The target was an Activator of Hsp90 ATPase homologue 1/2-like C-terminal domain-containing protein, or possibly one domain of it: MKDFIAELEAARRSVGTGVLPAGEARVLTIERTYPADVEDVWDAVTDPERIPRWFLPVTGEFRVGGTYQVEGNAGGEIRACDAPTLLRLTWVMGPPTPEDSSVVELRLAPAPDGGTTLTLEHTAVVPPEMWDVYGPGAVGVGWDGALLGLGLHLGGAGPLDPEEVLASPELRAFNVASSEAWGAALAEADGLGADDVAARVAATTAFYVPADDTPDAR

The starting design was a minibinder of 94 residues: GKRLSLKEQYEERYEIMKKTLELMEKLDNGEADEEDKKELREYKKRFMKRFFGVELSDDDIDVDDEEERRRLFGMVKFLYIGFYFQNYIVLVGN

The predicted pose of the binder on its target:
């Protein structure tokens, strides 16, 4: 089994604030280097025949101004596509809104050691009650999972059995560590007290890591 | 009582979120009947209990209130995006 924790530790995370047409936004940023050249990483994140091998199937019009749909998940419009370095798109569940409320931006640059640095930036208007309970981790752990999949794919891993991976101690440990890493990024950005950070980490962990021994309802 | 497997626990979370979104879209599109509205009320209770630990009663819920639906829509969307990135639900559904 690949060392999922090593993949998680290859990334750096930050939390910030921004503005979108729909209002004040939170900014989640993940940056890591992959051992692949820029053209290969670009192909992996933009080719609809390749994306399903590490993520989810994508359909739609793959051009600036076109719409796309990730199967069973988010969709949106492609806002910028400057191959091989910049992809920017709206990222929303359900129908488009008249004002942008969630934007994902991927940037690629050659790394000094011969790989590629990928920066993922998700800027979104987050309901205050969601931020107060979960912080960045509810979405951030998901992005860490997606970037884990990309890393395994670029490293030549064959198809994994999803049911086996989901039940694995490695994914459980990954999700716990990812939740904690987003807590640390939040603490650094906001200066929240340890208890406030810990509560958000606990909620995110419970969301992603269900208890193995949950009894039947009584 | 019996234990839920990890798979069953993920499926329950996904079901709550997916059904809540689907029913709200039906209401927003004018396609929901009274049975759909009853079902949405029950899924809102399940969502708030599972993800926030809050017990709602029928008196706490007005599914025809657009502001209430908009807030719920935002909360479900936020959690659903994150959960779905683990690839569990799509791959199990195949």

The site was largely hydrophobic. The binder's third helix lay across target Phe55, Leu56, Met93, Met130 and Val139, its second helix met target Val133 and Tyr134, and its first ran past target Phe207 and Pro210. Salt bridges joined binder Arg3, Lys7 and Arg71 to target Asp213, Glu163 and Glu129, respectively.

All structures and outcomes were predicted by computation, and none was measured experimentally. Each round applied one or more swaps to the best design so far, and they were carried forward only if the variant scored above it.

## Round 1: Phe78Arg

Phe78Arg, in the third helix, scored far below the starting design. The phenylalanine had nestled among target Val126, Met130, Ala138 and Val139, whereas the variant could not be placed reliably. Burying a charge among these nonpolar side chains was probably too costly.

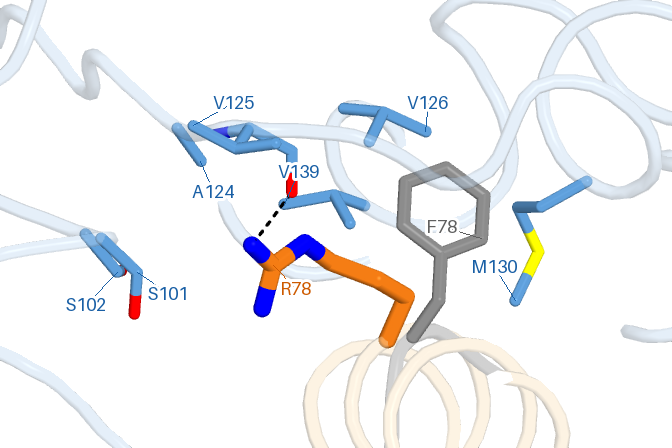
Phe78Arg, with the old side chain in gray, the new one in orange, and target residues including Val126, Met130 and Val139 in blue. Here and below, any dashes link polar atoms that lie close in one sampled model; only those that persist from model to model count as bonds in the text.

## Round 2: Gln86Ser

Gln86Ser scored level with the starting design. Further along the third helix, glutamine had only grazed target Val141, Gly145, Leu171 and Asn175. Serine rested against target Tyr208, and binder Phe85 gained contact with target Asn73. Shortening such a loosely engaged side chain apparently cost little.

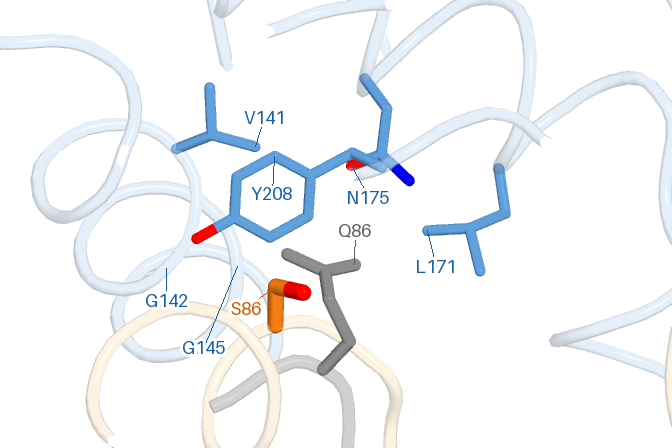
Gln86Ser with target Val141, Leu171, Asn175 and Tyr208.

## Round 3: Met75Gly

With Met75Gly, the binder scored below the starting design. Methionine had lain against target Glu129 and Met130, while glycine scarcely reached target Pro127 and Met130. New contacts elsewhere, including a hydrogen bond from binder Gln86 to target Asn175, did not compensate. Both the lost packing and glycine's tendency to loosen a helix may have contributed.

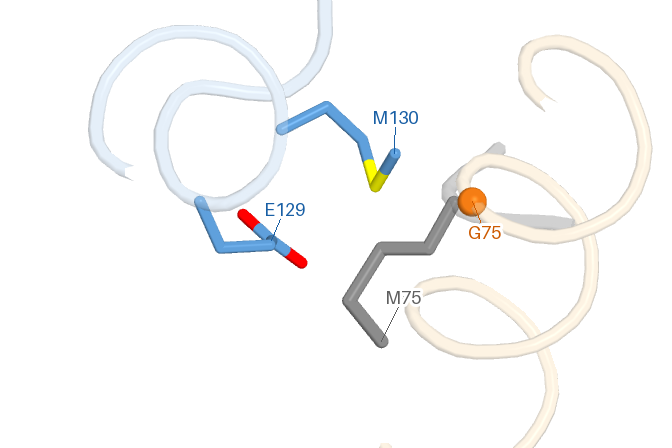
Met75Gly with target Glu129 and Met130.

## Round 4: Arg13Glu

The first-helix swap Arg13Glu scored below the starting design. Arginine had leaned on target Pro210, and the variant yielded no trustworthy arrangement of the complex. A negative charge may have been unwelcome near the backbone carbonyls of target Ala206 and Phe207.

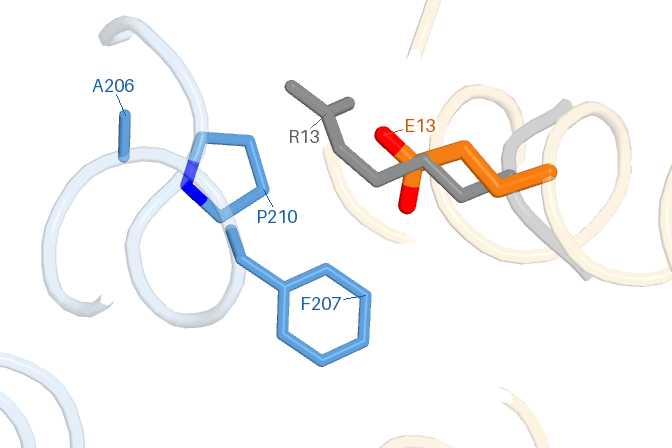
Arg13Glu with target Ala206, Phe207 and Pro210.

## Round 5: Phe85Ser

Phe85Ser scored about the same as the starting design. Both side chains touched target Phe55 from the third helix, which suggested that the aromatic ring added little in this version of the interface.

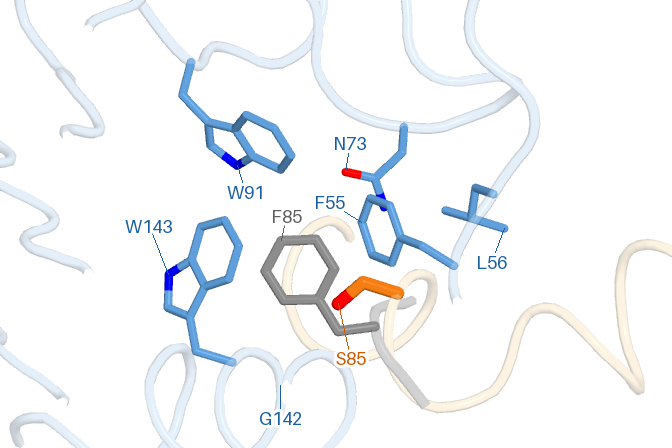
Phe85Ser with target Phe55, Asn73, Trp91 and Trp143.

## Round 6: Glu25Asp + Phe51Pro

Together, Glu25Asp + Phe51Pro scored below the starting design. Binder Glu25, in the first helix, had made no lasting contact with the target. Binder Phe51, in the second, had packed against target Phe207 and hydrogen-bonded through its backbone to target Tyr134. The variant's placement was uncertain. Proline, which distorts helices, seemed the likelier cause, but neither swap was tested alone.

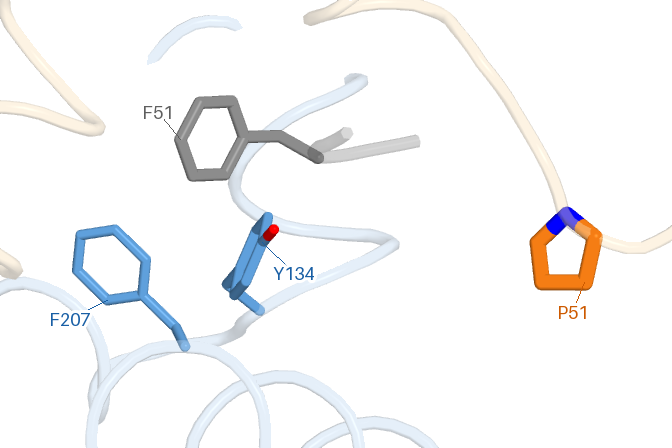
Phe51Pro with target Tyr134 and Phe207, the variant superimposed on the earlier design's pose.

## Round 7: Gln86His

Gln86His scored above the starting design and was carried forward. Histidine only brushed target Leu166 and Tyr208, so its own contacts did not explain the gain. Elsewhere, binder Asn87 formed a hydrogen bond to the backbone of target Gly72, binder Tyr88 reached target Pro162, and binder Phe78 exchanged target Ala138 for Ala124. The third helix may have settled a little differently.

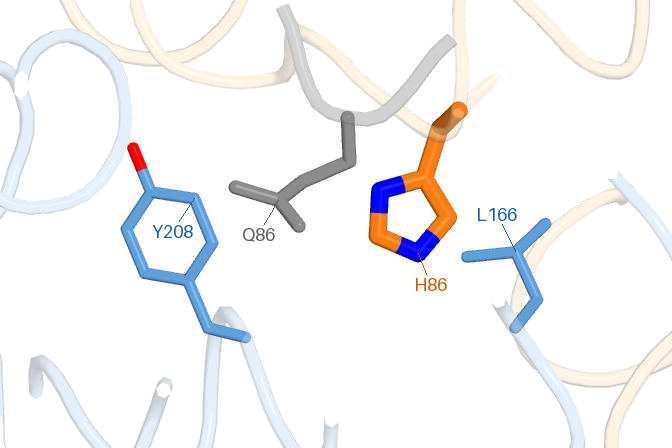
Gln86His with target Leu166 and Tyr208, the old binder superimposed on the new pose.

## Round 8: Arg13Phe

Arg13Phe scored below the best design so far. In that design, arginine hydrogen-bonded to the backbone of target Ala206 and Phe207 and touched target Pro210. Phenylalanine kept only the proline contact, and binder Phe78, Tyr84 and Tyr88 each lost some packing. The rigid ring possibly disturbed the seating of the third helix.

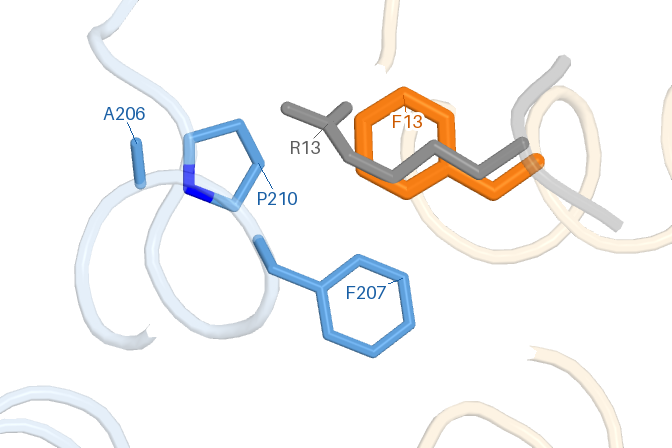
Arg13Phe with target Ala206, Phe207 and Pro210.

## Round 9: Phe52Leu + Tyr84Met

The pair Phe52Leu + Tyr84Met scored above the best design so far, and both swaps were kept. In the second helix, phenylalanine had touched target Val133 and Tyr134, whereas leucine met target Met130 and Val133. In the third, tyrosine had covered target Phe55, Leu56, Gly145 and Ala146. Methionine retained target Phe55 and reached Trp91, Gly142 and Trp143, its flexible chain perhaps fitting better among the aromatic rings.

Binder His86 also gained a hydrogen bond to target Asn175, while packing shifted around binder Phe78 and Phe85. The improvement could not be assigned to either swap alone.

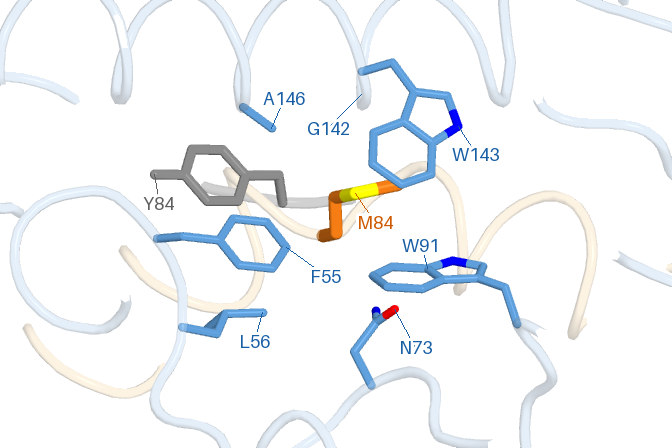
Tyr84Met with target Phe55, Leu56, Trp91, Gly142 and Trp143.

## Round 10: Lys77Glu

Lys77Glu, a charge reversal in the third helix, scored above the best design so far and was retained. Lysine had rested on target Met93, and glutamate kept that contact while hydrogen-bonding to the same residue's backbone. Binder Leu21 and Phe73 also closed on target Met93, with Phe73 reaching target Gly94, although binder Ile81 left target Ala74. No new salt bridge appeared, so the benefit may have come from a closer fit around this target loop.

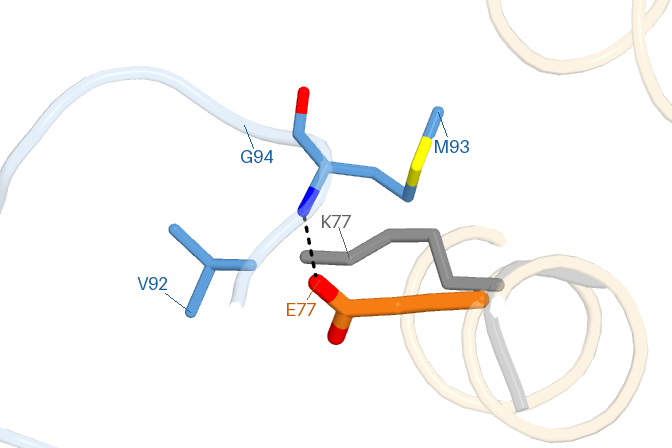
Lys77Glu with target Val92, Met93 and Gly94.

## Round 11: Glu77Phe

At the same position, Glu77Phe scored below the best design so far. The ring lay against target Val92 and Met93 but could not make glutamate's hydrogen bond, and binder Ile81 moved from target Met93 to Val139. A bulky side chain here may have spoiled the neighbouring fit.

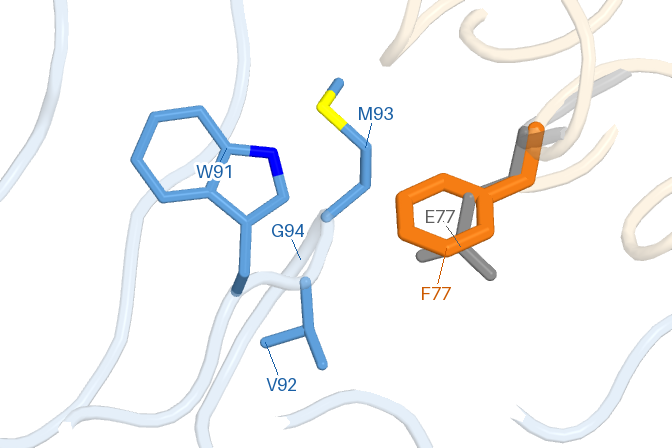
Glu77Phe with target Trp91, Val92, Met93 and Gly94.

## Round 12: Arg13Met

Arg13Met scored on a par with the best design so far. Methionine gave up arginine's hydrogen bonds to the backbone of target Ala206 and Phe207 and only skimmed the latter residue. Those bonds therefore seemed dispensable, and the earlier losses here more likely reflected glutamate's charge and phenylalanine's shape.

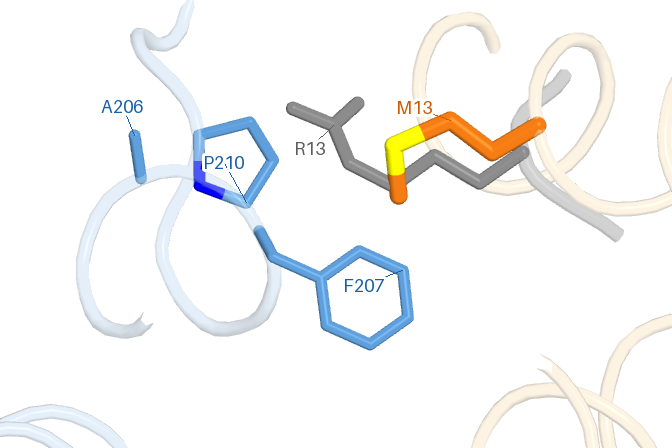
Arg13Met with target Ala206, Phe207 and Pro210.

## Round 13: Glu77Val + His86Ala

Glu77Val + His86Ala scored level with the best design so far. Valine stayed against target Met93 without glutamate's hydrogen bond, and alanine touched target Tyr208 as histidine had. Among other shifts, binder Phe85 gained target Phe55 and Trp91, while binder Met84 lost target Phe55. Neither replaced side chain appeared essential, although one swap could have offset the other.

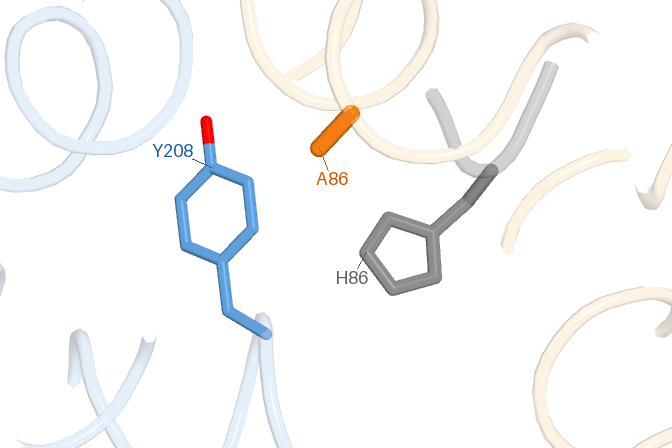
His86Ala with target Tyr208, the old binder superimposed on the new pose.

## Round 14: Leu79Met + Tyr88Lys

The third-helix swaps Leu79Met + Tyr88Lys scored about the same as the best design so far. Methionine preserved leucine's contacts with target Met130, Tyr134 and Phe207 and added Ala138. Lysine lay on target Leu56 as tyrosine had, presumably using the nonpolar part of its chain. The conserved packing was consistent with the unchanged outcome.

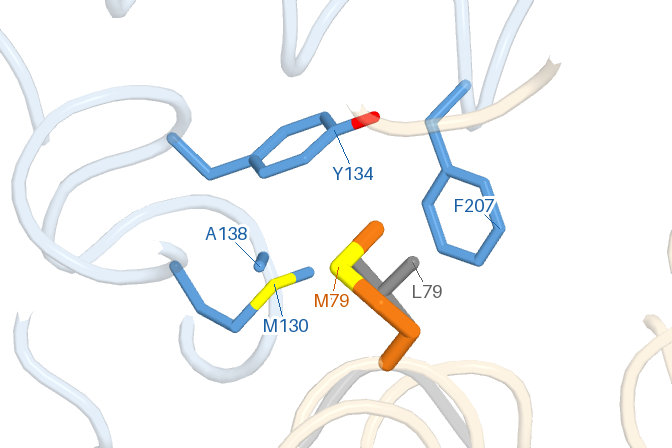
Leu79Met with target Met130, Tyr134, Ala138 and Phe207.

## Round 15: Leu4Ser

With Leu4Ser, the binder scored much like the best design so far. In the loop before the first helix, leucine had made only glancing contact with target Asp212, and serine did likewise with target Asp212 and Asp216. The position seemed too peripheral to matter much.

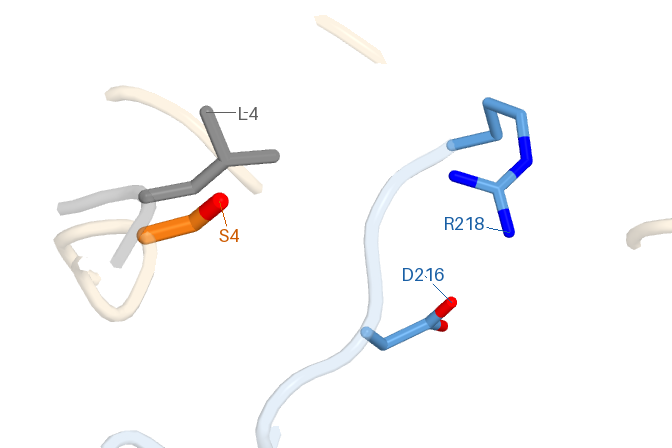
Leu4Ser with target Asp216 and Arg218.

## Round 16: His86Gln + Ile89Arg

His86Gln + Ile89Arg scored above the best design so far, and both swaps were carried forward. The restored glutamine traded histidine's packing against target Tyr208 for a hydrogen bond to target Asn175. Late in the third helix, isoleucine had touched target Pro162 and Leu166. Arginine kept the proline contact and extended to hydrogen-bond with the backbone of target Pro52 and Phe55.

Backbone hydrogen bonds to target Asn73 and Tyr208 also passed from binder Tyr80 and Gly82 to binder Ile81 and Phe83. The new polar contacts may have anchored this end of the helix, but the swaps were not tested separately.

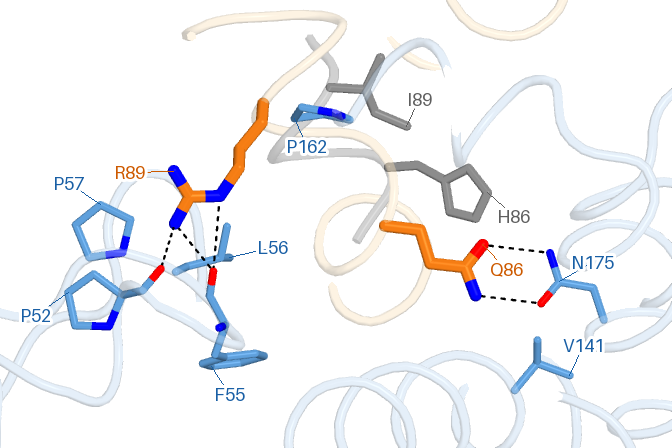
His86Gln + Ile89Arg with target Pro52, Phe55, Pro162 and Asn175.

## Round 17: Leu6Trp + Arg89Ile

Leu6Trp + Arg89Ile scored level with the best design so far. In the first helix, tryptophan kept leucine's contact with target Pro210 and spread onto Glu163, Leu166 and Ala167. Isoleucine touched target Leu56 and Pro162 but lacked arginine's hydrogen bonds. Either the added packing balanced that loss, or neither change mattered much.

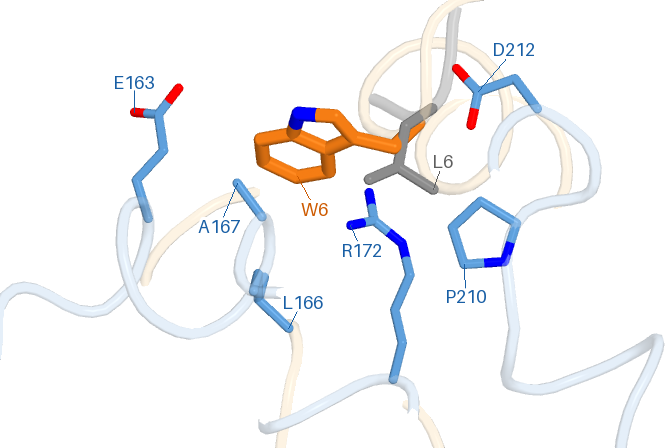
Leu6Trp with target Glu163, Leu166, Ala167 and Pro210.

## The final design and the target's preferences

The best design overall was that of round 16: GKRLSLKEQYEERYEIMKKTLELMEKLDNGEADEEDKKELREYKKRFMKRFLGVELSDDDIDVDDEEERRRLFGMVEFLYIGFMFQNYRVLVGN

It scored far above the starting design, from which it differed by Phe52Leu + Lys77Glu + Tyr84Met + Ile89Arg, and its interface was predicted with confidence.

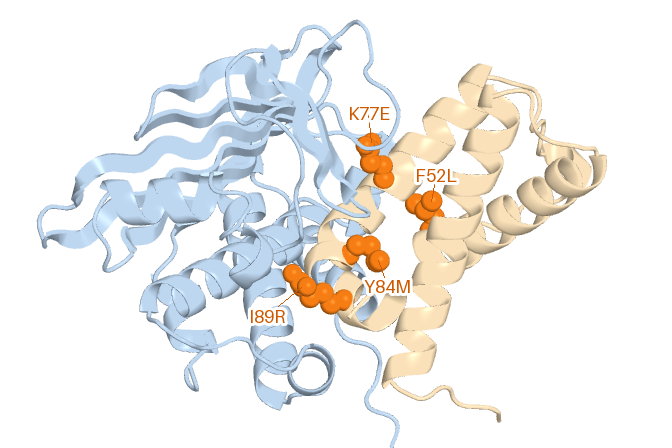
The whole final complex, with the target in pale blue, the binder in pale orange, and side chains that differ from the start as orange spheres.

The predictions favored a hydrophobic centre, with binder Met75, Phe78 and Leu79 gathered around target Met130, and binder Phe51 beside target Tyr134 and Phe207. Leucine at binder position 52 and methionine at 84 were favored as a pair, although in the final model it was binder Phe85 that lay among target Phe55, Trp91 and Trp143. Around this centre, the models favored glutamate at binder position 77 against target Met93, and glutamine at 86 together with arginine at 89, though paired swaps replaced each without loss. Binder position 13 suited a long, flexible side chain, either arginine or methionine, while positions 4, 6, 85, 86 and 88 tolerated change in the settings tried.

For predicted binding, the changes to avoid in the binder were glycine at 75, glutamate or phenylalanine at 13, a bulky ring at 77, probably proline at 51 and, above all, a charged residue such as arginine in place of Phe78.